The target is the minor curlin subunit from Hephaestia.

Target sequence: MKRLCFFTGLALPVAAATATSASAQSVAIDQTGTANAATIAQDDPDKKLLASMMGDGNDLRVRQTGAAADLTALSDGAGNVLDAVQAGDPGGANIAIVSQSGVANTATVQQIAASGAANELTLLQDGNDNSASLSQHGAGNHLDVSQLGDTNDAAIAQTGYDLGLIINQSGGAAIAVTQTGF

Starting binder sequence: MKKLEFKSDFDKVELIITDDYEKEFEEFYESLKKEEKIEEAIYEPDYEDKEYTFYITLKDGKYVKLIIKILESPNSVRIDIHIFKKKEDFLNS

Predicted starting complex, target first:
């Protein structure tokens, strides 16, 4: 049995399930500092969230519906924002790791799973004023994004099956990538 | 099939991965040579290693290094894009 940590601003979805099987939901949120906020919505089954929010004014918004979902969200600094949606076919899965270190980094993550292998996404923002808008639609896709320094901007969309993309940015670079396959 | 676009401000790259990606990289290079904000563009393809490097000098004093590597054709791609303000850092990157 996993232990849940509850914080100010934590909201757990209560699914009105009348015929319940054992549900594999977990939420663990650790907050240190001031004015950090987390808004969480999960449906049954197979949803996992682990979050660590350190510093001031960091904001986390998560919706996990349909497909299996596993999100690790780490924020260390001030004014960092993550808006994450993991959804799709119950026969699919979405896995994400997001790390935001510094000031005013913004990330929007959308993973919409088709039935099949999990979509996997890793985002590192290390610095200030970095922006990432990342999406995966399909199954078995891999996306790895690193933004080092300040004012890097990434807009990345993967649509398809078994696609892979690794993005490394520094120096205030802006990139938009659309990857499609099959 | 959309070709790659490199737009102003301007290190934006729109990439569509196809079996003809080397042709698309050549077309991208030709478009860079026509871009008003670019002082110089050098293209160094490595066809054996499937690694395609663009060295771009902007008129505003910035330097862009863009590396595209095809990891498993056509499904997996790595893109490194780095902006430098000093030519020495650009040449030593």
């Amino acid at each position: 049995m996993k232990r849940l940590c509850f914080f100010t601003g934590l909201a757990l979805p209560v699914a009105a399930a009348t015929a319940t099987s054992a549900s594999a939901q977990s939420v663990a949120i650790d907050q240190t500092g001031t004015a950090n906020a987390a808004t969480i919505a999960q449906d049954d089954p197979d949803k996992k969230l682990l979050a660590s929010m350190m510093g001031d004014g960091n904001d986390l918004r998560v919706r996990q519906t349909g497909a299996a979902a596993d999100l690790t969200a780490l924020s260390d600094g001030a004014g960092n924002v993550l808006d994450a949606v993991q959804a799709g076919d119950p026969g699919g899965a979405n896995i994400a790791i997001v790390s935001q270190s510094g000031v005013a980094n913004t990330a929007t993550v959308q993973q919409i799973a088709a039935s099949g292998a999990a979509n996997e996404l890793t985002l590192l923002q290390d610095g200030n004023d970095n922006s990432a808008s990342l999406s995966q639609h399909g199954a078995g896709n891999h996306l790895d994004v690193s933004q080092l320094g300040d004012t890097n901007d990434a807009a990345i969309a993967q649509t398809g099956y078994d696609l892979g993309l690794i993005i490394n940015q520094s120096g205030g670079a802006a990139i938009a990538v659309t990857q499609t396959g099959f | 099939m959309k070709k790659l676009e490199f737009k102003s401000d301007f290190d934006k790259v729109e990439l569509i991965i196809t079996d003809d990606y080397e042709k698309e990289f050549e077309e991208f290079y030709e478009s860079l040579k026509k871009e008003e904000k670019i002082e110089e563009a050098i293209y160094e393809p490595d066809y054996e290693d499937k690694e395609y490097t663009f060295y771009i000098t902007l008129k505003d004093g910035k330097y862009v290094k863009l590396i595209i590597k095809i990891l498993e054709s056509p499904n997996s791609v790595r893109i490194d894009i780095h902006i430098f303000k000093k030519k020495e850092d650009f040449l030593n990157s």

All structures and binding changes described here are a computational model's predictions, not experimental observations.

## Candidate 1: position 79

In the variant with I to Y at binder position 79, predicted recognition of the target was far poorer than in the starting design, the first baseline. I79, on binder strand 6, had made backbone hydrogen bonds with target I166 and N168 while its side chain lay against target I167. With tyrosine, no reliable bound arrangement emerged, so there were no new contacts to compare. The large, polar-tipped ring may not have fitted a space suited to an aliphatic side chain. The edit was dropped.

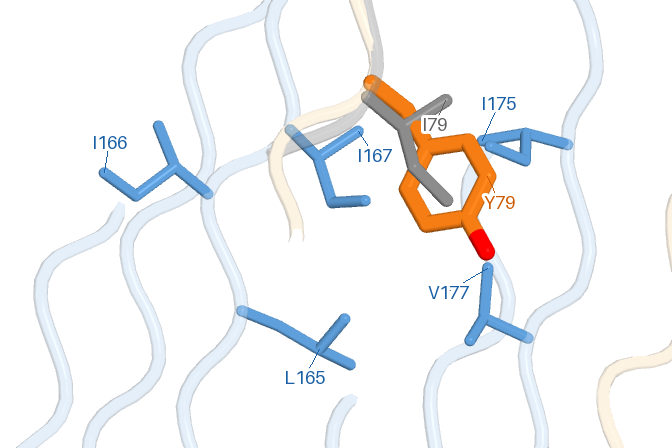
I to Y at binder position 79, with the old side chain in gray, the new one in orange, and target L165, I166, I167, I175 and V177 in blue. Dashes in these pictures mark polar contacts in a single prediction; the text counts only contacts that most of the models share.

## Candidate 2: position 79

With I to V at position 79, the binder performed worse against the target than the baseline in the prediction. V79 kept the backbone bonds and the contact with target I167, and also reached target I175. Binder K12, V13 and E14 gained contacts around target A174 and A176, so the decline did not follow from lost contacts. Valine is one carbon smaller and may have filled this hydrophobic site less well, just as tyrosine may have overfilled it. I79 stayed.

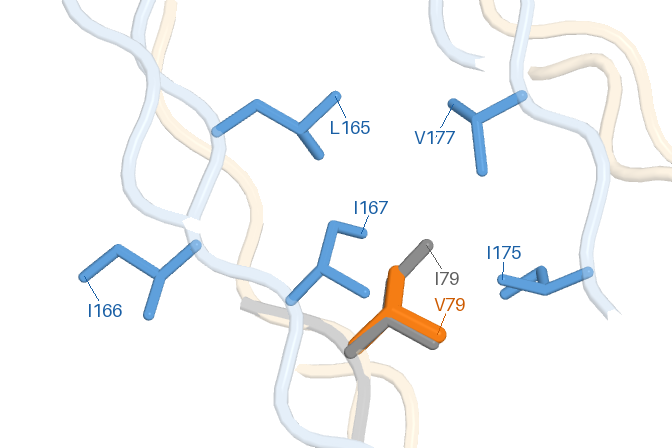
I to V at binder position 79, with target L165, I166, I167, I175 and V177.

## Candidate 3: position 78

The variant with R to I at position 78 was predicted to associate with the target more readily than the baseline. Both the old and new side chains, on binder strand 6, rested against target I166. The partner was the same, but a long, flexible, charged residue had given way to a compact hydrophobic one. Isoleucine plausibly matched I166 better, and its beta-branched shape also favors a strand conformation. This candidate became the baseline.

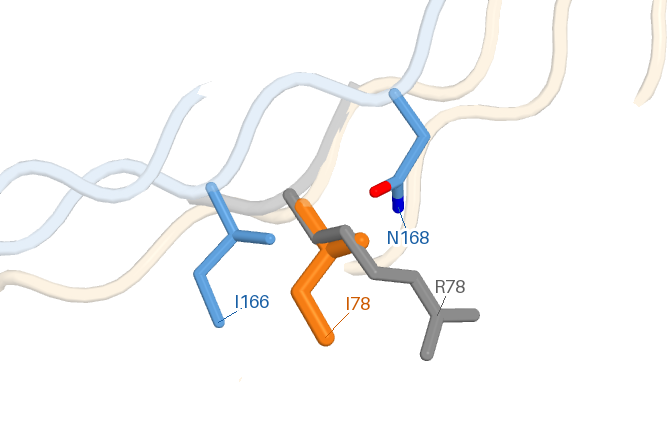
R to I at binder position 78, with target I166 and N168.

## Candidate 4: position 5

E to D at position 5 was tried next, and modelled binding held about steady. E5, on binder strand 1, had only grazed target A176 and V177, and D5 grazed just A176. Shortening a side chain that was hardly engaged, while keeping its charge, apparently mattered little. The baseline kept E5.

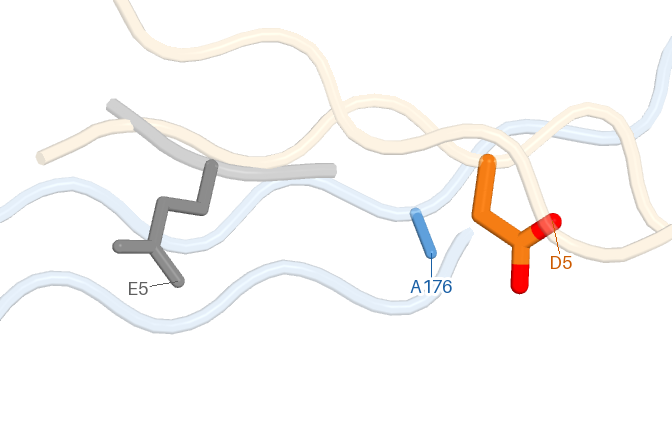
E to D at binder position 5, with the old binder laid onto the new pose and target A176 drawn.

## Candidate 5: position 80

As a result of D to S at position 80, predicted affinity increased. D80, on binder strand 6, had formed a hydrogen bond with target N168, and S80 did the same. A neutral amide needs no charged partner, so a small hydroxyl may have supplied the bond at a lower cost in shedding water than a carboxylate. S80 joined I78 in the baseline.

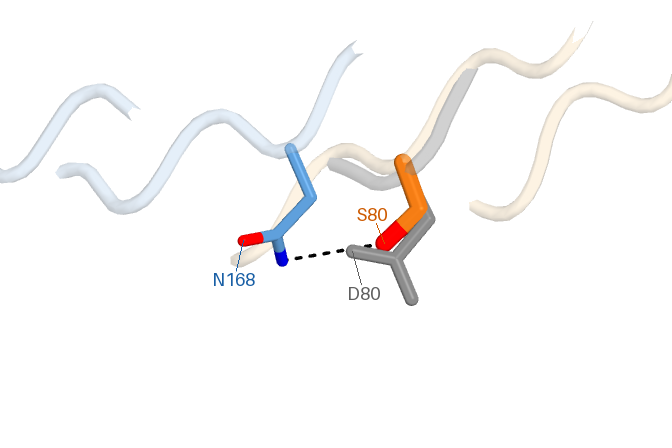
D to S at binder position 80, with target N168.

## Candidate 6: position 24

The variant with E to N at position 24 was computed to bind the target far better. Neither residue, in binder helix 1, had a lasting contact with the target. The changes lay elsewhere, chiefly on binder strand 1: K3 and E5 gained backbone hydrogen bonds with target T180 and T178, and L4 settled against target Q179. Binder I79 lost a contact with target I175. The extended strand pairing probably accounted for the gain, although the contacts did not reveal how a remote edit produced it. N24 was carried forward.

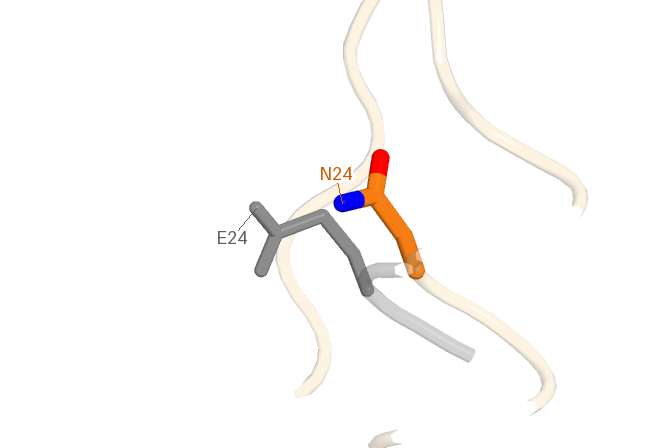
E to N at binder position 24, with no target residue near enough to draw.

## Candidate 7: position 38

In the variant with I to V at position 38, modelled recognition of the target was far poorer. This binder loop position had no persistent target contact before or after. Yet the contacts just gained by binder K3, L4 and E5 with target T180, Q179 and T178 all disappeared. That suggested the pairing at the start of strand 1 was both valuable and sensitive to distant changes, by a route that remained unclear. I38 was retained.

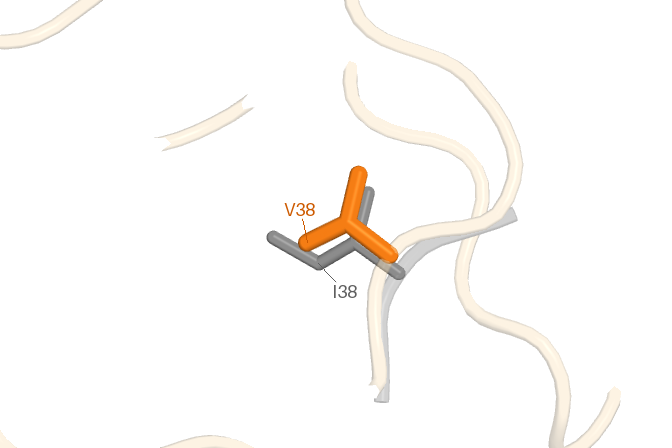
I to V at binder position 38, with no target residue near enough to draw.

## Candidate 8: position 6

With F to Y at position 6, the binder was predicted to perform far worse than the baseline. F6, on binder strand 1, had leaned on target I175, whereas Y6 found no stable partner and the binder shifted on the target. Binder K3 lost its backbone bond to target T180, and L4 left target V177 and Q179. New contacts from binder V13 and E14 around target A174 and A176 did not compensate. The added hydroxyl was probably hard to accommodate in a nonpolar environment. F6 stayed.

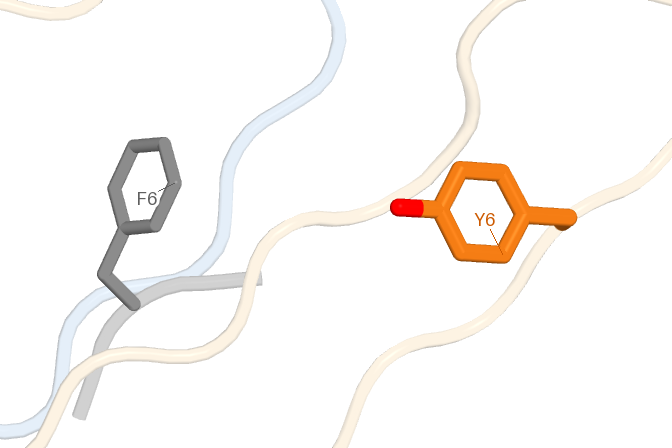
F to Y at binder position 6, with the old binder laid onto the new pose and no target residue near enough to draw.

## Candidate 9: position 80

The variant with S to E at position 80 associated far less readily in the model. E80 still touched target N168 but no longer hydrogen-bonded to it. Binder D9 also lost its backbone bond and side-chain contact with target A174, and binder N75 lost its bond to target Q179. Taken with the earlier aspartate, this suggested a site that preferred a short, neutral polar group: aspartate could bond but carried a charge, and glutamate was both charged and perhaps too long. The baseline kept S80.

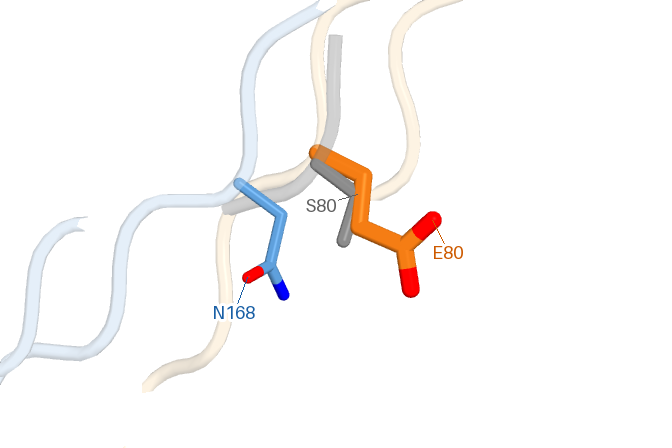
S to E at binder position 80, with target N168.

## Candidate 10: position 77

V to K at position 77 was tried, and binding dropped sharply, per the model. V77 had held binder strand 6 to target G164 and I166 through backbone hydrogen bonds, while K77 only skimmed G164. The binder moved, and its I81 now paired with target I166, indicating that the strand had slipped out of register. Binder D9 lost its hold on target A174, and N75 its bond to target Q179. Lysine has the same backbone groups, so the likely cause was the loss of a hydrophobic, strand-favoring side chain that had kept them aligned. The edit was discarded.

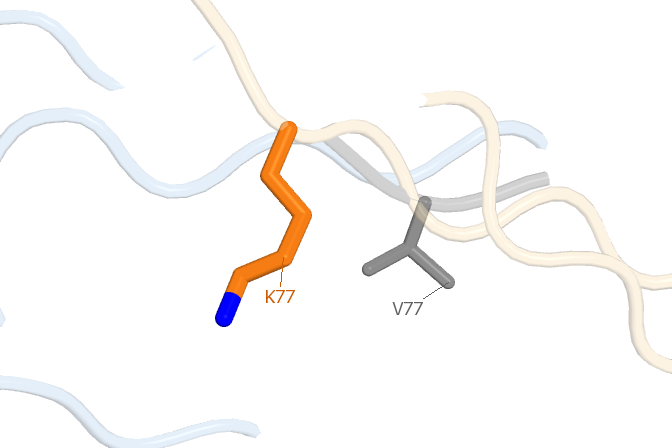
V to K at binder position 77, with the old binder laid onto the new pose and no target residue near enough to draw.

## Candidate 11: position 4

As a result of L to M at position 4, predicted affinity decreased greatly. L4, on binder strand 1, had lain against both target V177 and Q179, but M4 kept only Q179. Binder F6 picked up V177, while binder D9 lost its contacts with target A174. Methionine is also hydrophobic, so leucine's branched shape may have been what suited this site. L4 remained.

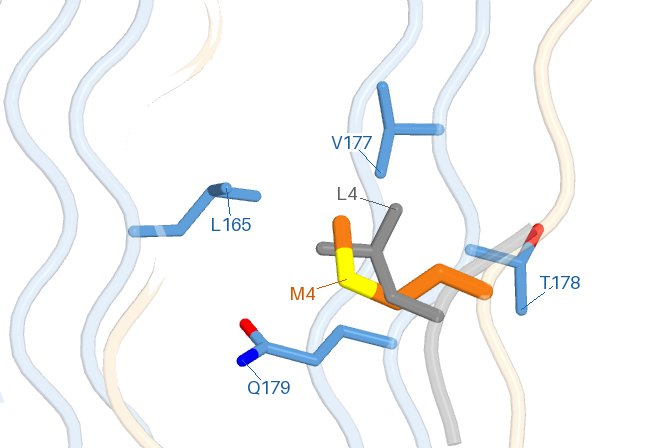
L to M at binder position 4, with target L165, V177, T178 and Q179.

## Candidate 12: position 3

The variant with K to L at position 3 was computed to bind far worse. K3 had made a backbone bond with target T180, whereas L3 merely brushed target A176, V177 and T178. Much of binder strand 1 came loose: E5 and K7 lost their backbone bonds to target T178 and A176, and L4 lost target Q179. Since K3 had bonded through its backbone, the contacts did not explain why its side chain mattered. An extra hydrophobic residue may have encouraged a different alignment. K3 was kept.

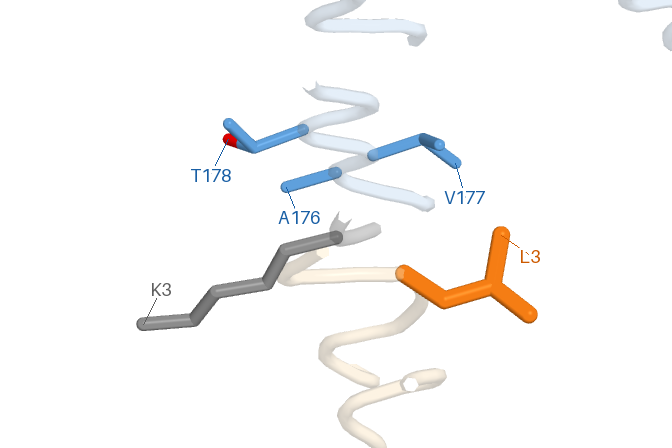
K to L at binder position 3, with the old binder laid onto the new pose and target A176, V177 and T178 drawn.

## Candidate 13: position 4

In the variant with L to Q at position 4, predicted recognition was far poorer. Like methionine, glutamine kept the contact with target Q179 and lost target V177, this time without other contact changes. The shared loss supported the inference that a branched, nonpolar side chain was needed here to reach V177. The baseline was unchanged.

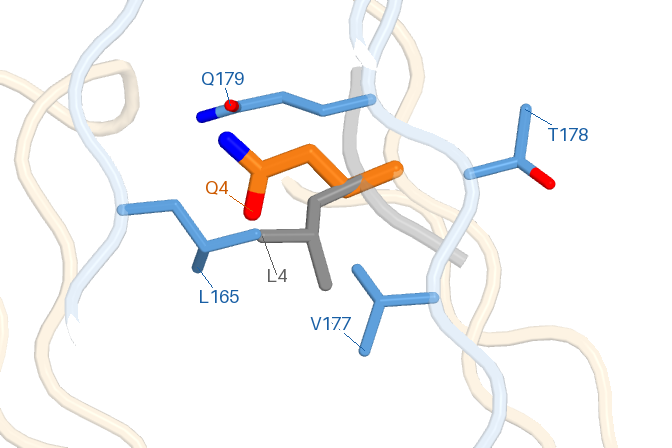
L to Q at binder position 4, with target L165, V177, T178 and Q179.

## Candidate 14: position 81

With I to L at position 81, the binder performed far worse than the baseline in the model. I81, on binder strand 6, had made backbone bonds with target N168 and S170 and nestled against target Q169, A173 and I175. L81 kept the bonds but touched only A173, and binder D9 lost its backbone bond to target A174. The two side chains are isomers, so the branch position probably mattered, through fit or strand preference. I81 stayed.

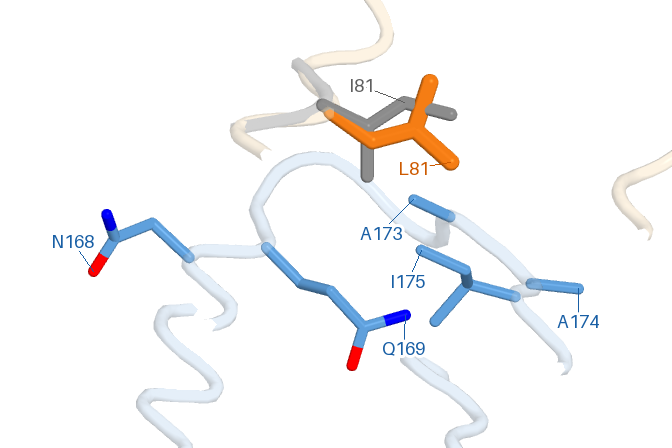
I to L at binder position 81, with target N168, Q169, A173, A174 and I175.

## Candidate 15: position 11

The variant with D to L at position 11 was predicted to associate more readily than the baseline. Neither residue, in the binder loop after strand 1, held a consistent target contact, but nearby residues gained some. Binder F6 reached target V177, F10 met target A173, and D9 added a hydrogen bond to the backbone of target A174. Binder I81 gave up its contacts with target Q169, A173 and I175, so these were evidently not indispensable. The edit may have reshaped the loop and seated it more closely. L11 entered the baseline.

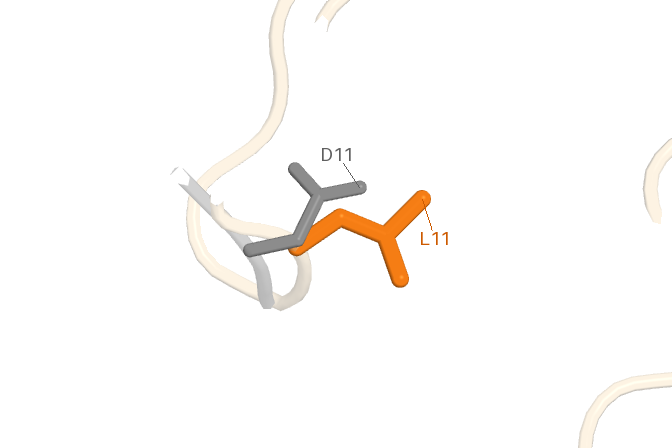
D to L at binder position 11, with no target residue near enough to draw.

## Candidate 16: position 5

E to V at position 5 was tried, and computed binding stayed about level. E5 and V5 made the same backbone bond with target T178. With the earlier aspartate result, this suggested that side-chain identity counted for little here. The baseline kept E5.

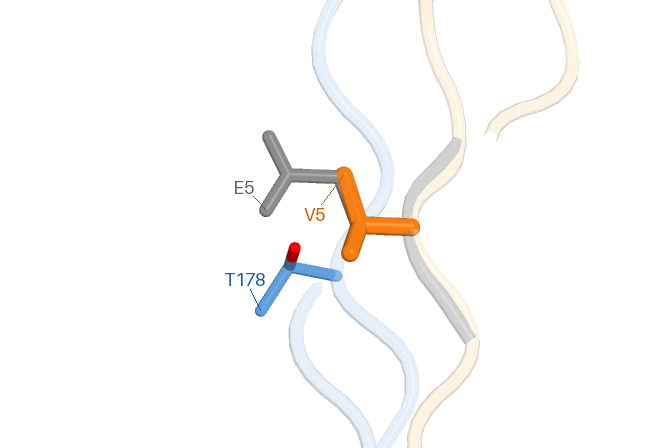
E to V at binder position 5, with target T178.

## The final design and what the target favors

The best design overall was candidate 15, carrying D to L at position 11, E to N at position 24, R to I at position 78 and D to S at position 80. It was predicted to bind far better than the starting design, with a confidently modelled interface.

Final binder sequence: MKKLEFKSDFLKVELIITDDYEKNFEEFYESLKKEEKIEEAIYEPDYEDKEYTFYITLKDGKYVKLIIKILESPNSVIISIHIFKKKEDFLNS

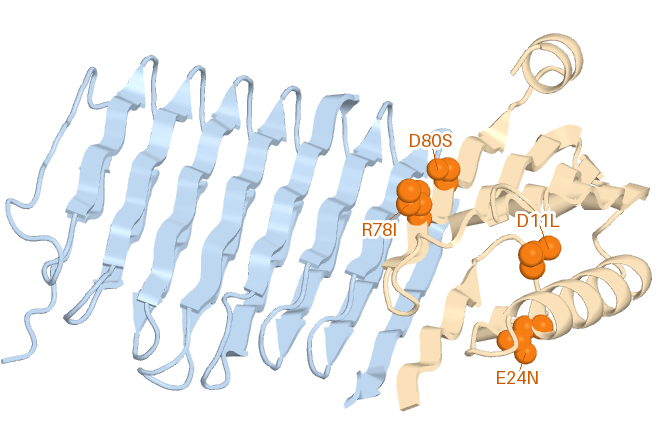
The whole final complex, with the target in pale blue, the binder in pale orange and the side chains that differ from the start as orange spheres.

The predictions favored a binder that paired backbone to backbone with two strands near the target's C-terminus. Binder N75, V77, I79, I81 and I83 ran along target G164 to S170, while binder K3, E5, K7 and D9 bonded to target T180, T178, A176 and A174.

The preferred nonpolar side chains were closely specified. On the binder, these were leucine at 4 against target V177 and Q179, phenylalanine at 6 against I175 and V177, isoleucine at 78 against I166, and isoleucine at 79 against L165 and I167. Beta-branched V77 and I81 were also favored, possibly for keeping the strand aligned. Target N168 was best served by a small, neutral serine at binder position 80, and binder H82 supplied a hydrogen bond to target S170, though it was never varied.

The predictions argued against tyrosine at binder positions 6 and 79, acidic residues at 80, lysine at 77, leucine at 3 and glutamine at 4. Even conservative hydrophobic swaps at 4, 79 and 81 fared poorly, whereas position 5 was tolerant. Away from direct contact, the model favored binder L11, N24 and I38, apparently for their indirect effects on how strand 1 and its following loop met the target.